# Mutating a minibinder against a clan AA aspartic protease

The target, a clan AA aspartic protease from the TACK group of archaea (the sequence may cover only one domain), poses a problem of mixed chemistry. Its binding site combines nonpolar patches, charged side chains and an exposed strand edge. A binder has to cover the first, accommodate the second and pair with the third, while paying for any polar group it takes out of water.

Target sequence: MPVRVRVKIKSLKGFKVGETIETNSLLNTGYIGTSPEIIIPIKLAENLGLWPPPNDIVESVYDTAGGPIRFYTIKHGSTIQLVEEDTESGELPVDVVISPIEREVLLSDFVIGELGIIILNAYKGLWKLNNDPQEKIRYSKSPELW

Starting binder, 74 residues: NELSGESEAYYRRFLMDFIQQVEANPVHGARFQELRRENPGATGEEELLDLLRQLSRENLAGARKKDERPVPNQ

This is the structural model for those sequences.
């Protein structure tokens, strides 16, 4: 499922508050948080000063069809905003889920919606912003691995 | 950039804990073994991590965050 968009992530906690990194991110549809959250790789977390974890880390438990899965989470660990050549979204505070196995940023459905992203055709990598002109079509970015 | 030494030690601990959780869970463990059977050439660390990514992503589809709990201080 290959729709990727470019985002800017700014650290709100840990050892490098204010540190900002741009990266392509995967729209991981079906990943439904109860709050705005993103999953990030360990290497990106270190660059944002969120790894090793600050003292206010929690363990989030996800109830999945196959049973529970647990990840470490930093509540409001960063902001995220969509960035495009012609526009940027506002900054959205997010919980930062740190994955020991992912190599790219994954956005939850909640974040996809809050950033105003509409997926037009996931197979073809087509998307738009909710306030784009009717005829505007945007294309998926490439994977960016950490 | 590679992780710093301290960051690498924490990463290795969390990675091993995650793998142990998967292997100890009857459903996730069985699914992981199924993925390994379907990918018999996936024997290196990064290839096995690819299977774990697949397992994680397929289980996150439709998942709900059930609980959050404090991590003990170190």
């Amino acid at each position: 499922m290959p729709v990727r968009v470019r985002v800017k992530i700014k650290s709100l906690k840990g050892f490098k508050v204010g540190e900002t990194i741009e990266t392509n991110s995967l729209l991981n549809t079906g990943y439904i948080g109860t709050s705005p959250e993103i999953i990030i790789p360990i290497k990106l977390a270190e660059n944002l000063g969120l790894w090793p974890p600050p003292n206010d880390i929690v363990e989030s438990v996800y109830d999945t069809a196959g049973g529970p899965i647990r990840f470490y989470t930093i509540k409001h660990g960063s902001t995220i905003q969509l960035v495009e050549e012609d526009t940027e979204s506002g900054e959205l505070p997010v919980d930062v889920v740190i994955s020991p196995i992912e190599r790219e940023v994954l956005l939850s459905d909640f974040v996809i919606g809050e950033l105003g992203i509409i997926i037009l055709n996931a197979y073809k990598g087509l998307w738009k912003l909710n306030n784009d002109p009717q005829e505007k079509i945007r294309y998926s970015k490439s994977p960016e691995l950490w | 950039n590679e992780l710093s030494g301290e960051s690498e030690a924490y990463y290795r601990r969390f990675l091993m804990d995650f793998i142990q959780q998967v292997e100890a869970n009857p459903v996730h463990g069985a699914r992981f073994q199924e993925l390994r059977r379907e990918n018999p050439g996936a024997t290196g660390e990064e290839e096995l991590l690819d299977l774990l990514r697949q397992l994680s992503r397929e289980n996150l589809a439709g998942a709900r965050k059930k609980d959050e709990r404090p991590v003990p201080n170190q």

All structures and binding effects here are model predictions, not experimental findings. The binder meets the target through three helices and a short strand. Each round mutates the best design so far, called the template, and is judged against it.

## Round 1: N59I

Binder Asn59, in the third helix, lies against target Thr64 and Ile69 and hydrogen-bonds to Thr64 and the Gly66 backbone. N59I is flagged as probably tighter than the starting design and becomes the template.

Isoleucine gives up the hydrogen bonds but keeps the packing. A branched hydrocarbon plausibly suits these neighbours better than an amide, which is costly to dehydrate.

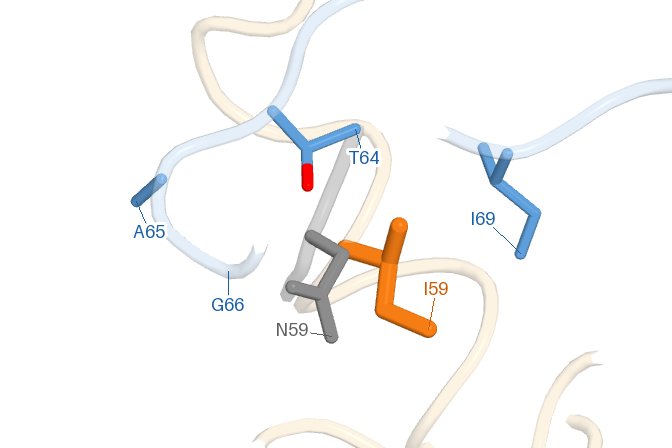
N59I beside target Thr64, Ala65, Gly66 and Ile69, with the old side chain gray, the new one orange and target residues blue. Each close-up shows one of several predicted models, with close polar atoms joined by dashes; the text counts only contacts that most of the models share.

## Round 2: A9E

Binder Ala9, in the first helix, has no lasting contact with the target. A9E likely makes the binder neither tighter nor looser, so the template stands.

Glutamate finds no partner either, and its charge presumably stays in water.

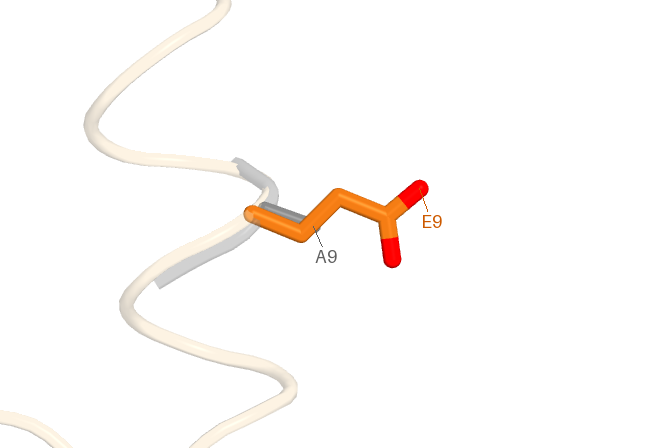
A9E, with no target residue near enough to draw.

## Round 3: F14Y/R69Y

Binder Phe14, in the first helix, sits among target Trp51, Ile57, Tyr72 and Pro100. Binder Arg69, in the strand, makes a backbone hydrogen bond and a salt bridge to target Glu59, close to the like charge of target Arg70. The prediction for this pair is better binding, and both mutations join the template.

Tyr14 packs against target Ile42, Trp51, Tyr72, Ile98 and Pro100, and hydrogen-bonds to the backbone of Tyr72 and Ile98. Tyr69 keeps the backbone pairing and trades the charge interactions for contact with target Val61. A hydroxyl satisfied inside a nonpolar pocket is an appealing explanation, but this round alone cannot divide the credit.

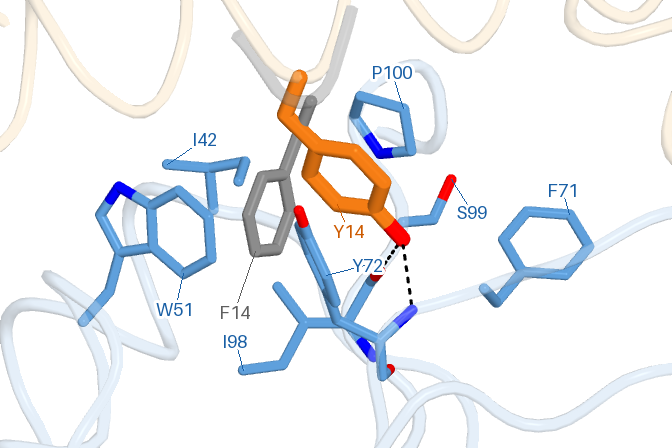
F14Y among target Ile42, Trp51, Tyr72, Ile98 and Pro100.

## Round 4: Y11W

Binder Tyr11, in the first helix, rests on target Ile42 and Pro100. With Y11W, the binder is expected to bind just as tightly, and Tyr11 stays.

Tryptophan covers the same residues and adds a hydrogen bond to the Pro100 backbone. Either aromatic ring seems sufficient here.

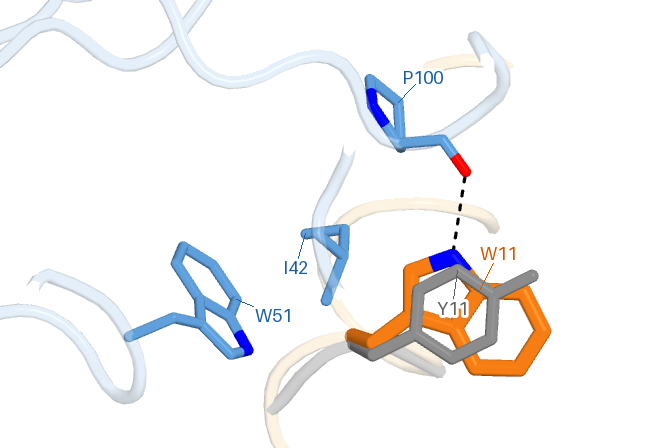
Y11W near target Ile42, Trp51 and Pro100.

## Round 5: Y69R

Binder Tyr69 pairs with the target Glu59 backbone and leans on Val61. The reversion Y69R is probably indistinguishable from the template, which keeps its tyrosine.

Arginine restores both the salt bridge to target Glu59 and the approach to Arg70, which may offset each other. Since undoing R69Y has no clear cost, the gain in round 3 appears to come from F14Y.

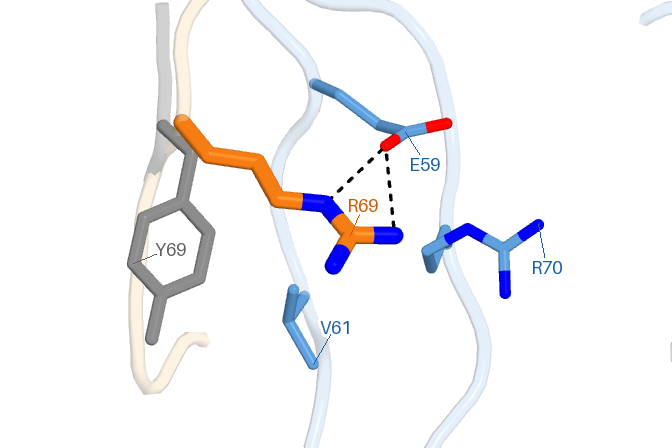
Y69R with target Glu59, Val61 and Arg70.

## Round 6: D67E

Binder Asp67, in the strand, bonds backbone to backbone with target Val61. D67E likely leaves binding strength where it is and is not adopted.

Glutamate preserves the pairing and also reaches across to pack on Val61. The main chain probably does the useful work at this position.

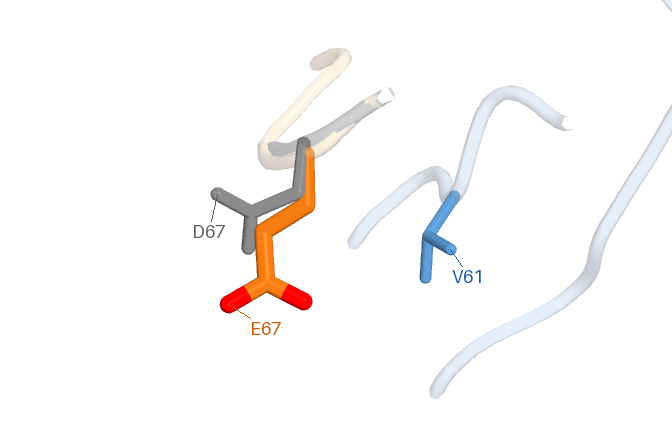
D67E beside target Val61.

## Round 7: L49Y

Binder Leu49, in the third helix, only grazes target Ile101. For the L49Y variant, the model predicts about the same binding, and leucine remains.

Tyrosine makes no persistent target contact, so the larger ring seems to cover nothing useful.

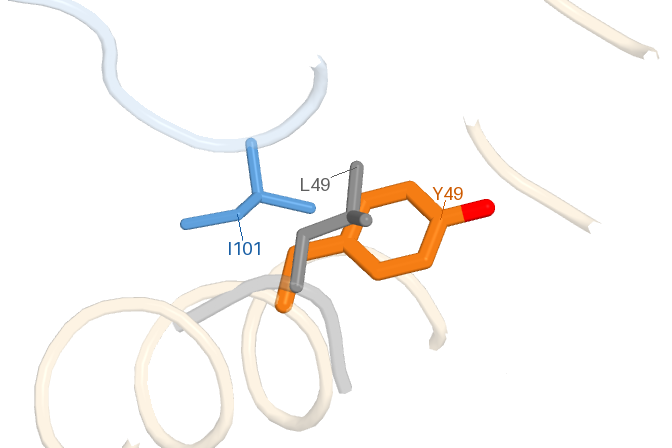
L49Y near target Ile101.

## Round 8: N25S

Binder Asn25, in the loop after the first helix, hydrogen-bonds to the target Gly66 backbone. With N25S, the expected affinity is unchanged, as is the template.

Serine makes the same bond, suggesting that either small polar side chain can serve.

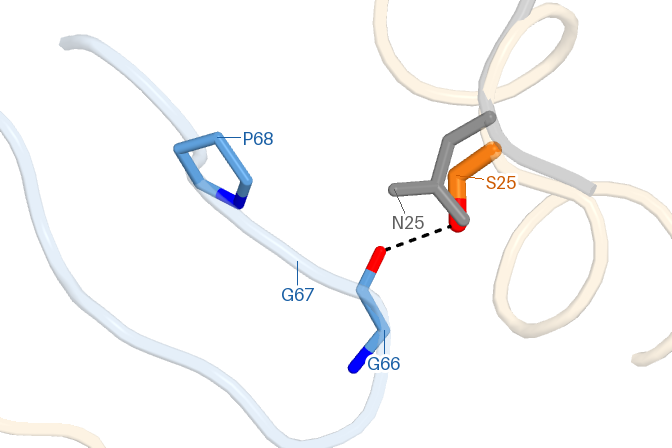
N25S beside target Gly66, Gly67 and Pro68.

## Round 9: Y14Q

Binder Tyr14 fills the pocket lined by target Ile42, Trp51, Tyr72, Ile98 and Pro100, bonding to the backbone there. Y14Q is flagged as probably looser than the template and is dropped.

Glutamine still touches Trp51, Tyr72 and Pro100 and hydrogen-bonds to Tyr72, but loses Ile42, Ile98 and the backbone bonds. Binder Leu15 and Phe18 also come away from target Pro100. A flexible amide apparently cannot replace a ring that fills the pocket and positions its polar tip.

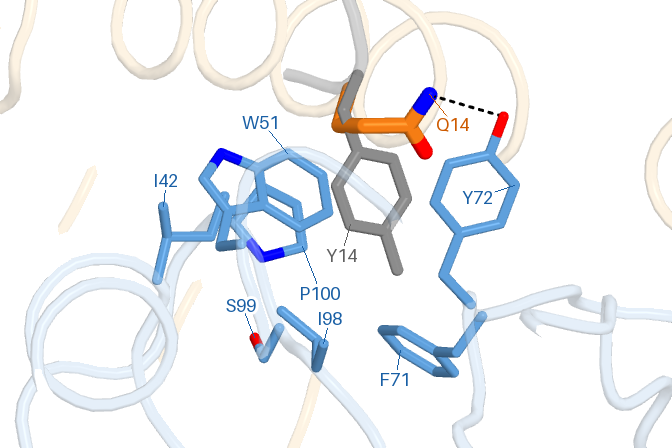
Y14Q among target Ile42, Trp51, Tyr72, Ile98 and Pro100.

## Round 10: E46Q

Binder Glu46, in the third helix, forms a salt bridge with target Arg103. E46Q likely makes the binder neither tighter nor looser, and glutamate is kept.

The neutral amide has no stable target contact. The lost ion pair may be worth little because water competes well for both charges.

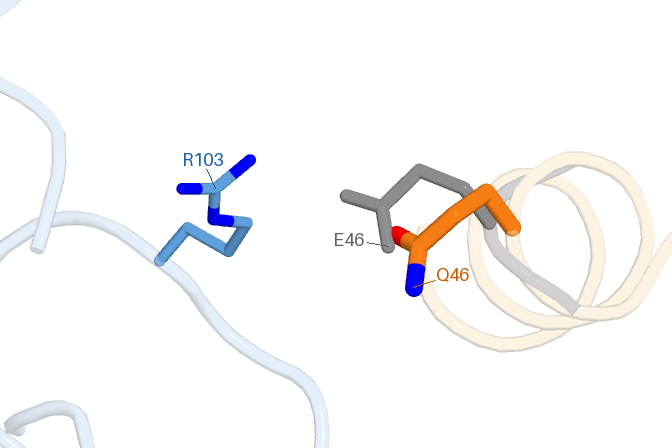
E46Q near target Arg103.

## Round 11: E46D

Binder Glu46, the partner of target Arg103, now changes to the shorter acid. The prediction for E46D is much the same binding, so the template holds.

Aspartate keeps the charge but loses the bridge. Together with round 10, this suggests that the bridge is dispensable.

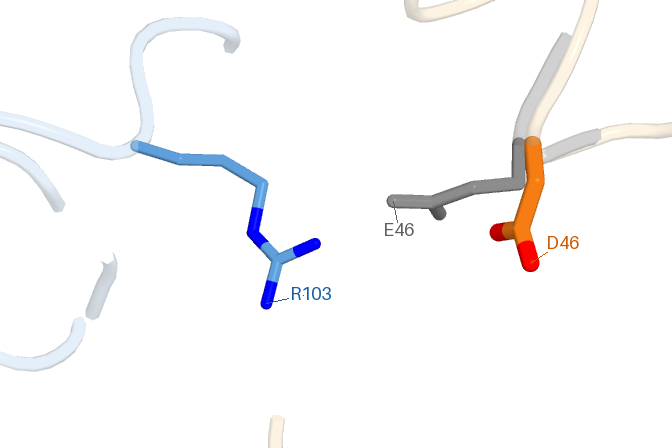
E46D near target Arg103.

## Round 12: Y11W/D67E

Binder Tyr11 covers target Ile42 and Pro100, while binder Asp67 pairs with the target Val61 backbone. With both mutations, the binder is expected to bind just as tightly, and neither is retained.

Trp11 again bonds to the Pro100 backbone, and Glu67 maintains the strand pairing. Combining these individually neutral changes reveals no hidden benefit.

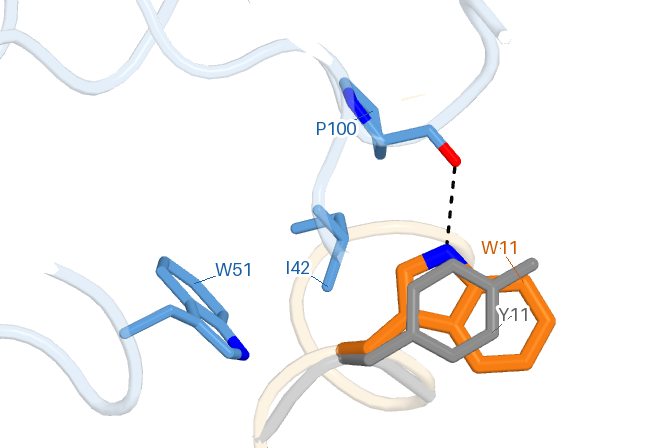
Y11W in the double mutant, near target Ile42, Trp51 and Pro100.

## Round 13: E2M/P70F

Binder Glu2, in the N-terminal loop, hydrogen-bonds through its backbone to target Lys43. Binder Pro70, at the end of the strand, skims target Ile57 and Val58. E2M/P70F is probably indistinguishable from the template and is set aside.

Met2 keeps the backbone bond, and Phe70 settles on Val58. That added contact may be too peripheral to matter.

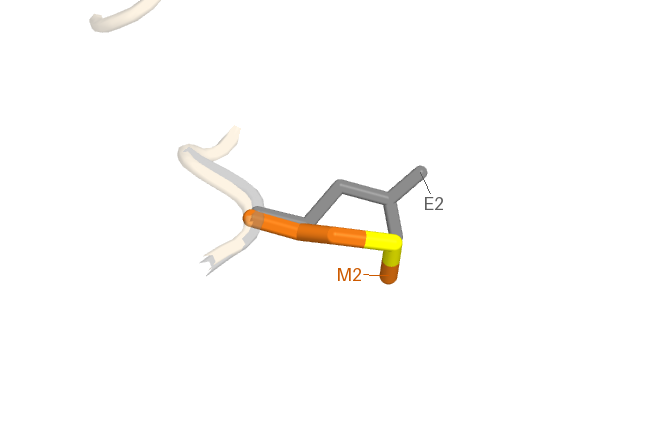
E2M, with no target residue close enough to show.

## Round 14: Y14F/K65P

Binder Tyr14 occupies its pocket, bonded to the backbone of target Tyr72 and Ile98. Binder Lys65, in the strand, forms salt bridges with target Glu37 and Asp95 and lies along Ser60 and Tyr62, near Lys75. Y14F/K65P likely makes a looser binder and is discarded.

Phe14 keeps the pocket packing without the hydrogen bonds. Pro65 touches only Tyr62, losing the salt bridges, and proline generally fits strands poorly. Rounds 3 and 5 suggest that the missing hydroxyl contributes, but the share due to K65P is unresolved.

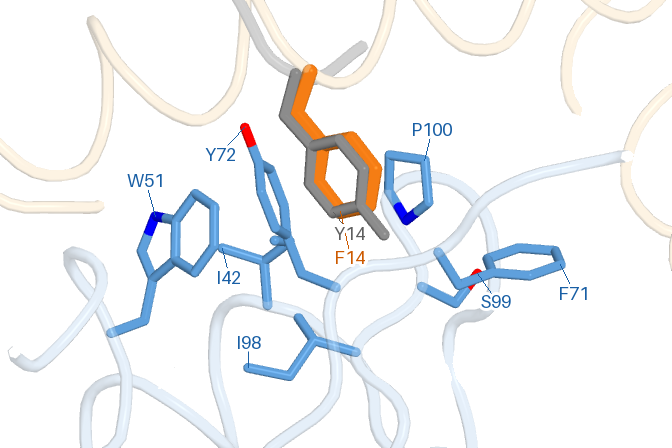
Y14F among target Ile42, Trp51, Tyr72, Ile98 and Pro100.

## Round 15: E2S/Y10E

Binder Glu2 holds target Lys43 through its backbone, and binder Tyr10, in the first helix, lies over target Trp51, Pro52 and Pro53. The model has this variant binding about as well as the template, which carries on unchanged.

Ser2 preserves the backbone bond, and Glu10 touches the same patch as tyrosine, presumably with its methylene groups. An aromatic ring does not look essential there.

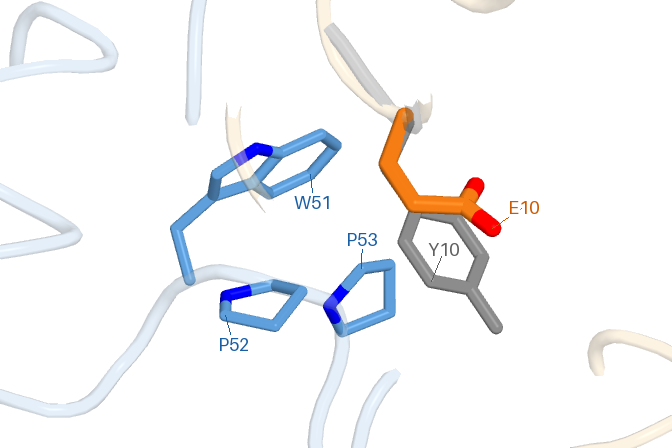
Y10E against target Trp51, Pro52 and Pro53.

## Round 16: N73D

Binder Asn73, in the C-terminal tail, brushes target Asn55. With N73D, the binder is expected to bind just as tightly, and asparagine stays.

Aspartate holds no target contact, consistent with a position that mostly sees solvent.

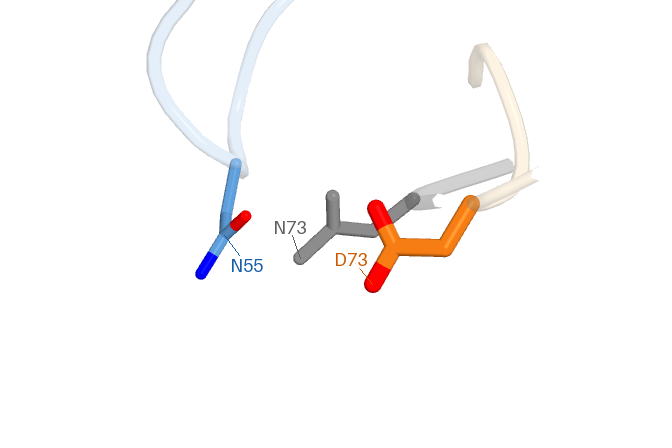
N73D near target Asn55.

## Round 17: P70L

Binder Pro70 makes only glancing contact with target Ile57 and Val58. P70L is flagged as probably no different from the template and is not carried forward.

Leucine rests on target Asp56, and binder Val71 gains a backbone hydrogen bond to target Ile57. The contacts do not explain why this brings no predicted gain.

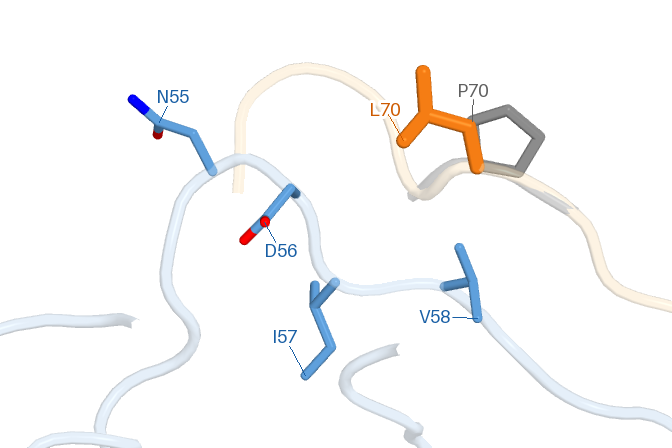
P70L beside target Asn55, Asp56, Ile57 and Val58.

## Round 18: N73W

Binder Asn73, barely in reach of target Asn55, becomes a large aromatic. N73W likely makes the binder neither tighter nor looser, leaving the template as it is.

Tryptophan packs against target Pro53, Ile57 and Tyr72, while binder Val71 loses its hold on Ile57. That exchange, or the cost of ordering a tail, may cancel the benefit.

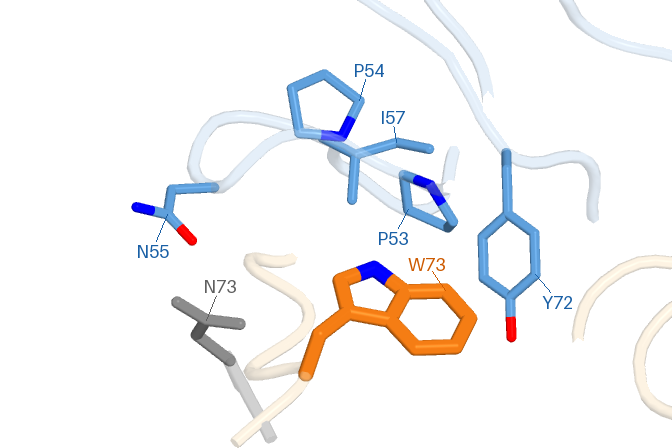
N73W with target Pro53, Pro54, Asn55, Ile57 and Tyr72.

## Round 19: Y10F

Binder Tyr10 covers target Trp51, Pro52 and Pro53. The prediction for Y10F is essentially equal binding, so tyrosine is kept.

Phenylalanine covers the same surface. The hydroxyl, which has no target hydrogen-bond partner here, appears expendable.

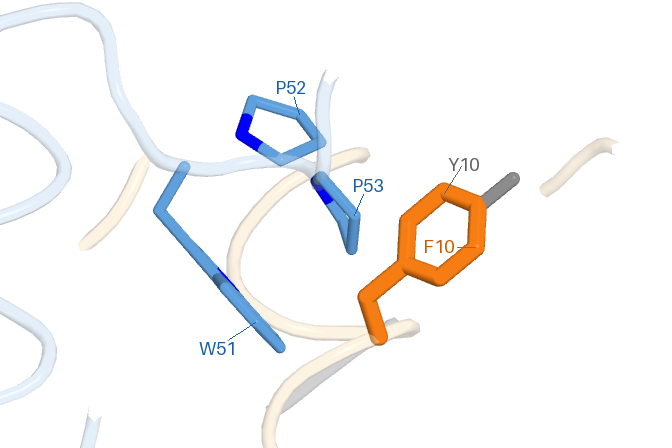
Y10F against target Trp51, Pro52 and Pro53.

## The final design

The best design is the template from round 3, carrying F14Y/N59I/R69Y. It is predicted to bind far better than the starting binder, and its interface is modelled with confidence.

Final sequence: NELSGESEAYYRRYLMDFIQQVEANPVHGARFQELRRENPGATGEEELLDLLRQLSREILAGARKKDEYPVPNQ

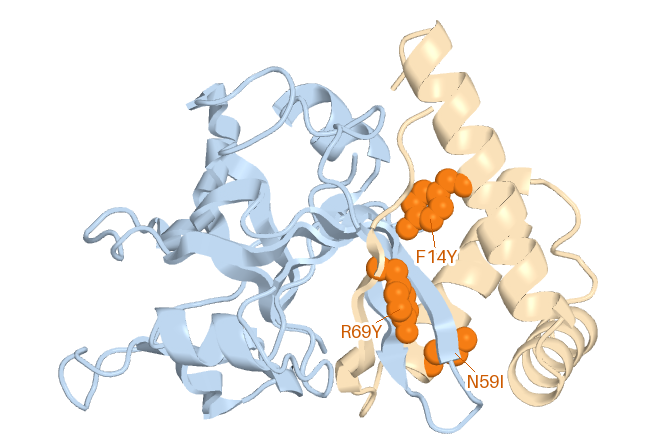
The final complex, with the target pale blue, the binder pale orange and the side chains that differ from the start as orange spheres.

## What this target wants

The predictions favor tyrosine at binder position 14, with its ring among target Ile42, Trp51 and Pro100 and its hydroxyl reaching the backbone of Tyr72 and Ile98. At binder position 59 they prefer nonpolar isoleucine to asparagine against target Thr64 and Ile69. Binder Leu15, Phe18 and Leu60 extend the nonpolar core in the model, and Arg57 pairs with target Glu102 and Glu104, though none of these is tested by mutation.

The binder strand pairs with the backbone of target Glu59, Val61 and Asp63, and tolerates the side-chain swaps tried at positions 67 and 69. Binder position 11 accepts tyrosine or tryptophan, and position 25 asparagine or serine. The changes tried at binder positions 2, 9, 10, 46, 49, 70 and 73 make little predicted difference, even when they add contacts.

The predictions argue against glutamine at binder position 14, and against removing the Tyr14 hydroxyl while replacing Lys65 with proline. Overall, they favor matching side-chain chemistry at the centre of the interface over adding bulk or charge at its edges.